Client: The target is a DUF4440 domain-containing protein from Flavobacteriaceae: MAVSISGYSQETASADVKSQIEKNSKQMQKHMEAGNLAEFGSYFAEDAMLKLSGFAPMSGREAITAAHKPMTEQGMKLVINTEEVMDFGDYAYEIGNYEMHNKEGMKVDHGHYSTLWKKADGEWKIYRDMVSSSAGMK

The starting antibody Fv is: VH: EVQLVESGGGLVQPGGSLRLSCAASGFDLDFEEIHWVRQAPGKGLEWVAYIWLRFRLTSYADSVKGRFTISADTSKNTAYLQMNSLRAEDTAVYYCARDGDDPRGISGFGYWGQGTLVTVSS VL: DIQMTQSPSSLSASVGDRVTITCRASQSISNYLAWYQQKPGKAPKLLIYSASSLQSGVPSRFSGSGSGTDFTLTISSLQPEDFATYYCQQLYSTPYTFGQGTKVEIK

Here is the predicted structure of the unmutated complex.
């Protein structure tokens, strides 16, 4: 006699969160390439922090958005590849890699990042983002 | 401490060329934008160009496009403004400048050199 | 290009006066605006960044306000060292244009 056991898979919840984060990253890539600075910045929490290699930490959505002004104006292309997402309920931890290309198609930066996402009002926003550039390693 | 020091100004005839230098200290030129701003005698400020060497970004005001070229040498921590086909209206004090220390991005030029005078006259 | 228009071009005021200078952009620049003070023979000095944020080391009598197209620099009580020319600059998109300047003179 077989007993039916009802349960929920942790991988299903994790895969759904990873898919939502990848969708956000794809939208951010499109907004940067299209010059939509405010829309790009909207993916950061109001109290977010971003640390880029070689720069002081940036605090707050406003400052983070402003720091991307030259990149969006010059038509730089950001390529984001999510490698791993860990689901912590109202937070999610992402590790991935990125490339930055200028408008002529030359790769001018690449590296890895770790991003803590925070869920607020049903939406995932970047809360803490650490970016490690590999471009200066040589 | 952050310092910017311009040099290379002088008297030049119309159609001539001149190269300005902006020697930077207290920070790595590889990571910060450098801007050139000029001011004609008795006139206001005019933004000229910037370079962000890390991302190979440059931009120029229309008044200097095709005649001026901004570049940098990281081994000397120095930015350059090559000025060709100079005209009388290029006469100005030329400043180099950098964004301030606030991590909110390009929000205002917090650091300026002392300026170097370029006079274009027959 | 985004044009920046300052008003007035010059003004006369006494020590202790409240001074207001305005800057208008030809299109929305959000809050990407800076204010500078310049004295004769000197480089400009940053006062205000991001429209309303006070630069470190600048006296609190200076304040900035506005967003979009209309911006204001206010000096709440003019001091002798505040007689200078003031410039706004948009930092929204290149070319990063300046206003024409406002000269503040002793009455």

Consultant: All structures and effects on binding here come from computational prediction, not measurement.

Client: Numbering sequentially along each chain, the first trial is VH Thr58Ser. How does it fare?

Consultant: The calculation favors it, so it joins the parent sequence. In CDR-H2, threonine only grazes target Gln74, whereas serine makes a backbone hydrogen bond to it. Nearby, VH Leu57 gains contact with target Met71, while VH Phe55 loses target Asp109. Dropping threonine's methyl branch may let the loop settle differently.

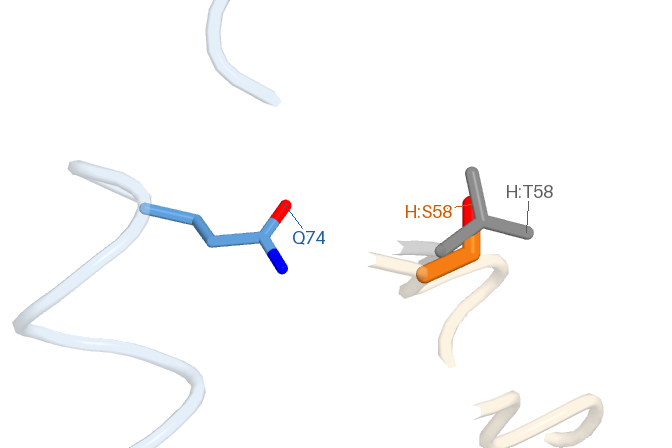
VH Thr58Ser beside target Gln74, with the old side chain gray, the new one orange and the target blue. Only one of the repeated predictions is pictured each time, with dashes for its possible hydrogen bonds; a bond that most other predictions lack is treated as absent in the text.

Client: What about VL Asn31Ser?

Consultant: It is strongly disfavored, and the parent sequence stands. This CDR-L1 asparagine hydrogen-bonds to target Glu62. Serine may be too short to do the same, but the variant has no reliable predicted complex to confirm that.

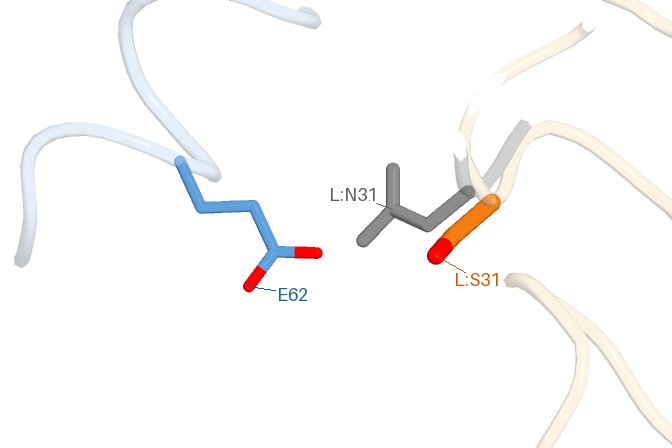
VL Asn31Ser near target Glu62.

Client: And VL Ser50Arg, in CDR-L2?

Consultant: The calculation strongly disfavors it, so serine stays. Serine just brushes target Glu62. Arginine could in principle pair with that acid, yet the binder can no longer be placed with confidence. Perhaps there is too little room for so long a side chain.

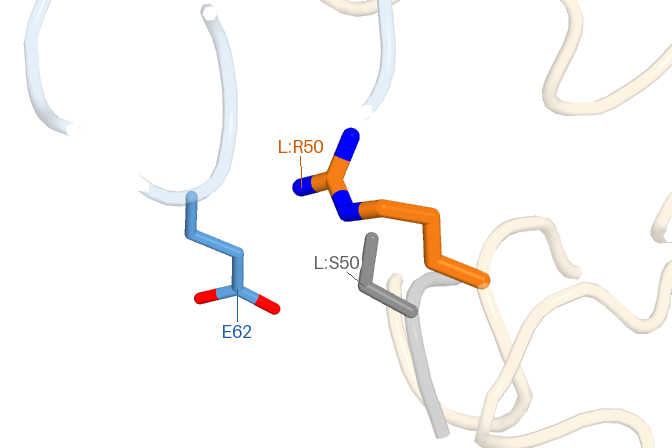
VL Ser50Arg with target Glu62.

Client: How does VH Phe31Ala do?

Consultant: This mutation is disfavored and is not kept. The CDR-H1 phenylalanine rests against target Gly54 and Phe55, which alanine hardly reaches. VH Arg54 also trades its hydrogen bond to target Ser133 for one to the backbone of target Ser53, and VH Phe55 regains target Asp109. These adjustments apparently cannot replace the ring's packing.

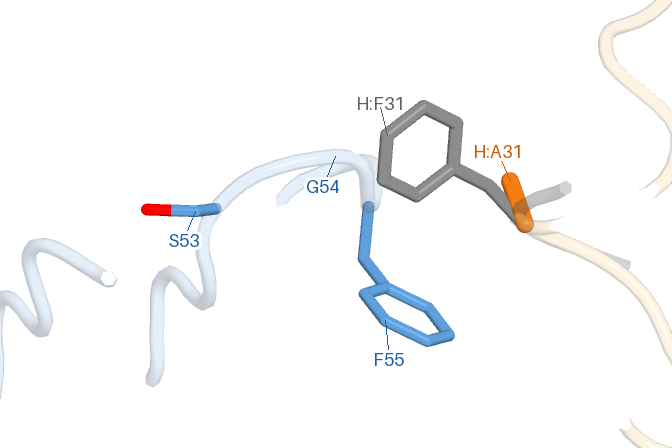
VH Phe31Ala with target Ser53, Gly54 and Phe55.

Client: What happens with VH Phe55Gln?

Consultant: Glutamine is strongly disfavored, leaving the parent sequence unchanged. The CDR-H2 ring lies against target Phe55 and Met71, a hydrophobic surface that probably suits a polar amide poorly. The variant's placement is too uncertain to describe new contacts.

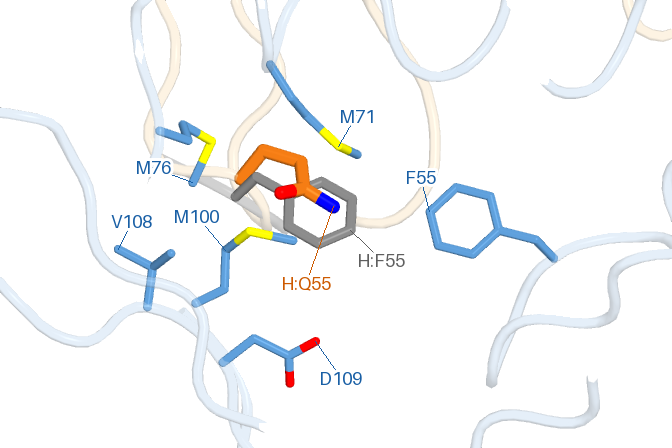
VH Phe55Gln overlaid on the parent pose, among target Phe55, Met71, Met76, Met100, Val108 and Asp109.

Client: What does VL Asn31Tyr give?

Consultant: A variant that the calculation heavily disfavors, so asparagine remains. No dependable binding arrangement emerges. Tyrosine can donate a hydrogen bond, but its bulky ring may hold the hydroxyl too far out to reproduce asparagine's bond to target Glu62.

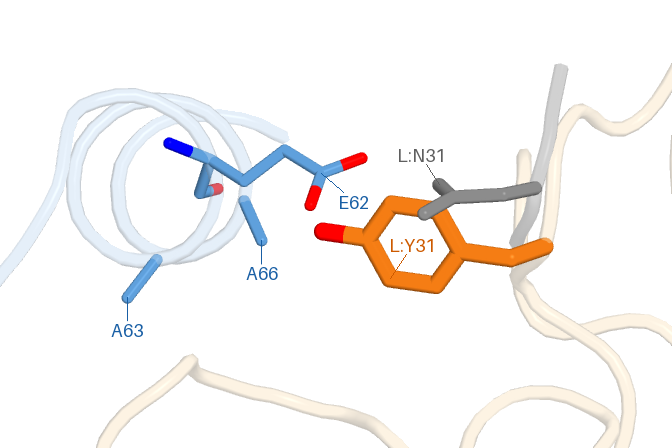
VL Asn31Tyr beside target Glu62, Ala63 and Ala66.

Client: How about VH Arg54Leu?

Consultant: It is disfavored by a wide margin and is dropped. In the parent sequence, this CDR-H2 arginine forms a salt bridge with target Asp109, hydrogen-bonds to target Ser133 and leans on target Phe55. Leucine can supply neither polar interaction, which plausibly explains why the prediction finds no convincing complex.

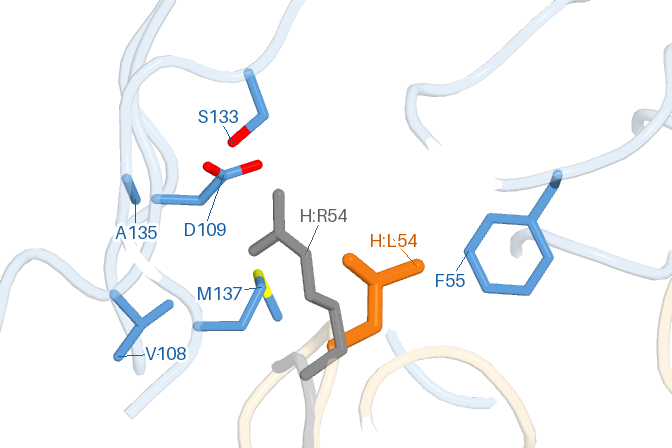
VH Arg54Leu with target residues including Phe55, Asp109 and Ser133.

Client: And VL Asn31Asp?

Consultant: The calculation strongly disfavors it, and the parent sequence holds. The docking is uncertain, but aspartate keeps asparagine's shape while replacing its hydrogen-bond donor with a negative charge, which likely repels target Glu62. Taken with serine and tyrosine, this suggests the position needs a donor of suitable reach.

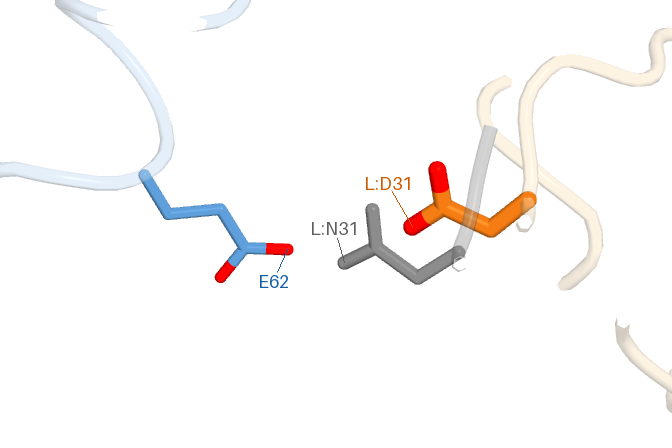
VL Asn31Asp next to target Glu62.

Client: What is the outcome for VH Arg104Pro, in CDR-H3?

Consultant: Proline is favored and enters the parent sequence alongside VH Ser58. Arginine makes a salt bridge with target Glu62 and touches target Ala63, while proline sits against target Phe55 and Met58 instead. Its nonpolar ring suits those residues and may also stiffen the loop, which together could outweigh the lost salt bridge.

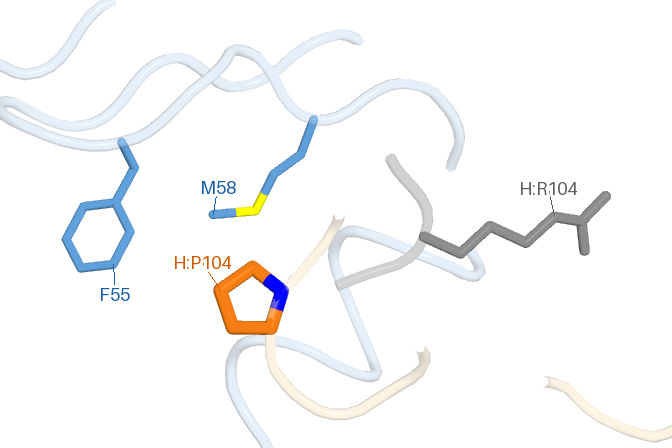
VH Arg104Pro near target Phe55 and Met58, with the earlier binder overlaid on the new pose.

Client: How does VH Phe31Trp compare with that parent sequence?

Consultant: It is disfavored, so phenylalanine is retained. Tryptophan keeps contact with target Gly54 but lies against target Ser53 in place of Phe55. Losing that aromatic partner may be the cost, much as with alanine.

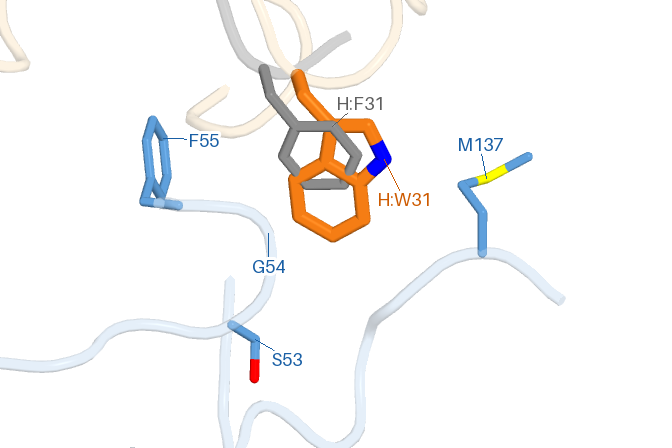
VH Phe31Trp with target Ser53, Gly54, Phe55 and Met137.

Client: What about VH Asp99Tyr?

Consultant: The calculation favors this mutation, and it is carried forward. The CDR-H3 aspartate has no consistent contact with the target, and tyrosine only skims target Lys69, so the contacts do not explain the gain. Removing a charge or supporting the loop's shape might contribute.

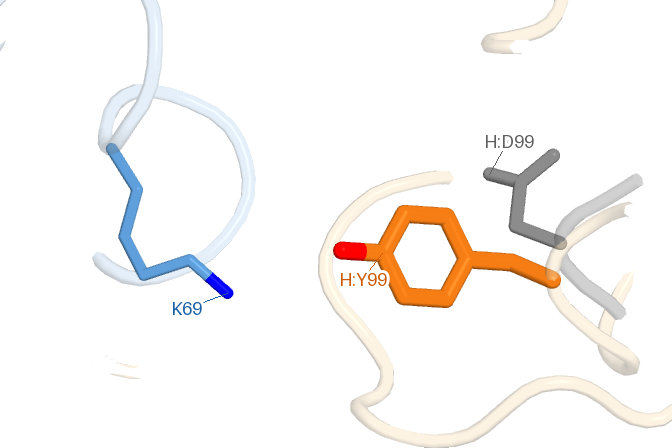
VH Asp99Tyr near target Lys69.

Client: And the trial of VH Tyr50Phe?

Consultant: It comes out about even, and the parent sequence keeps tyrosine. Removing the hydroxyl from this CDR-H2 residue costs a hydrogen bond to target Gln74, but phenylalanine nestles against target Pro70. One interaction may roughly offset the other.

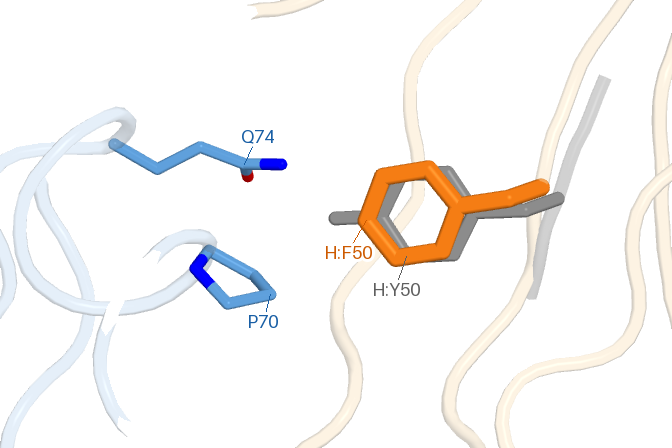
VH Tyr50Phe with target Pro70 and Gln74.

Client: What does VH Leu57Trp do?

Consultant: It is strongly disfavored by the calculation, so leucine stays. Leucine fits among target Pro70, Met71, Gln74 and Met76. Tryptophan is probably too large for that space, though there is no trustworthy model of the variant complex to show a clash.

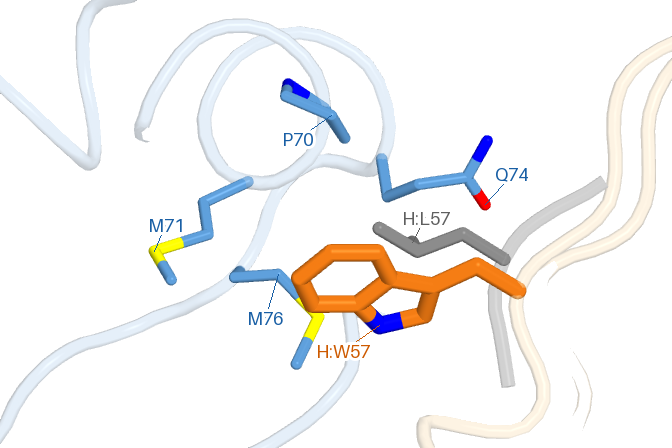
VH Leu57Trp among target Pro70, Met71, Gln74 and Met76.

Client: How does VH Phe31Ile fare?

Consultant: The calculation is essentially neutral, and the parent sequence is unchanged. Isoleucine covers target Gly54 and Phe55 as phenylalanine does. Considering alanine and tryptophan too, fitting against both residues seems to matter more than being aromatic.

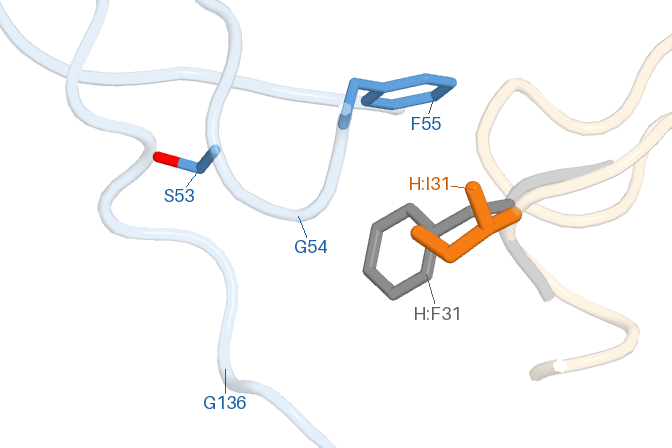
VH Phe31Ile with target Ser53, Gly54, Phe55 and Gly136.

Client: Which design ranks best overall?

Consultant: The one combining VH Thr58Ser, Arg104Pro and Asp99Tyr, which is strongly favored over the start and has a confidently predicted interface: VH: EVQLVESGGGLVQPGGSLRLSCAASGFDLDFEEIHWVRQAPGKGLEWVAYIWLRFRLSSYADSVKGRFTISADTSKNTAYLQMNSLRAEDTAVYYCARYGDDPPGISGFGYWGQGTLVTVSS VL: DIQMTQSPSSLSASVGDRVTITCRASQSISNYLAWYQQKPGKAPKLLIYSASSLQSGVPSRFSGSGSGTDFTLTISSLQPEDFATYYCQQLYSTPYTFGQGTKVEIK

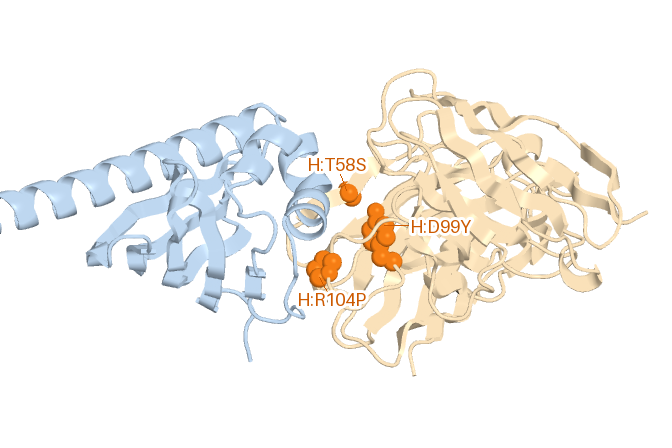
The final complex, with the target pale blue, the binder pale orange and the side chains that differ from the start as orange spheres.

Client: So what does this target want from a binder?

Consultant: The predictions favor a hydrophobic center built on CDR-H2. VH Trp52, Phe55 and Leu57 together cover target Phe55, Pro70, Met71 and Met76, with phenylalanine or isoleucine at VH 31 against target Gly54 and Phe55. In CDR-H3, VH Pro103 meets target Met58 and VH Ile106 meets target Ala63. Proline at VH 104 and tyrosine at VH 99 are preferred, though neither is among the final model's main contacts.

Around that center, the predictions favor well-matched polar partners: VH Arg54 for target Asp109 and Ser133, VL Asn31 for target Glu62, and a small serine at VH 58 with its backbone bond to target Gln74. VL Leu91 and Thr94 hydrogen-bond to target Lys69 and Glu73 respectively, although no trial tests them.

The changes to avoid, by these predictions, are extra bulk at VH 57 or VL 50, a polar amide at VH 55, leucine at VH 54, very small or very large side chains at VH 31, and serine, tyrosine or aspartate at VL 31.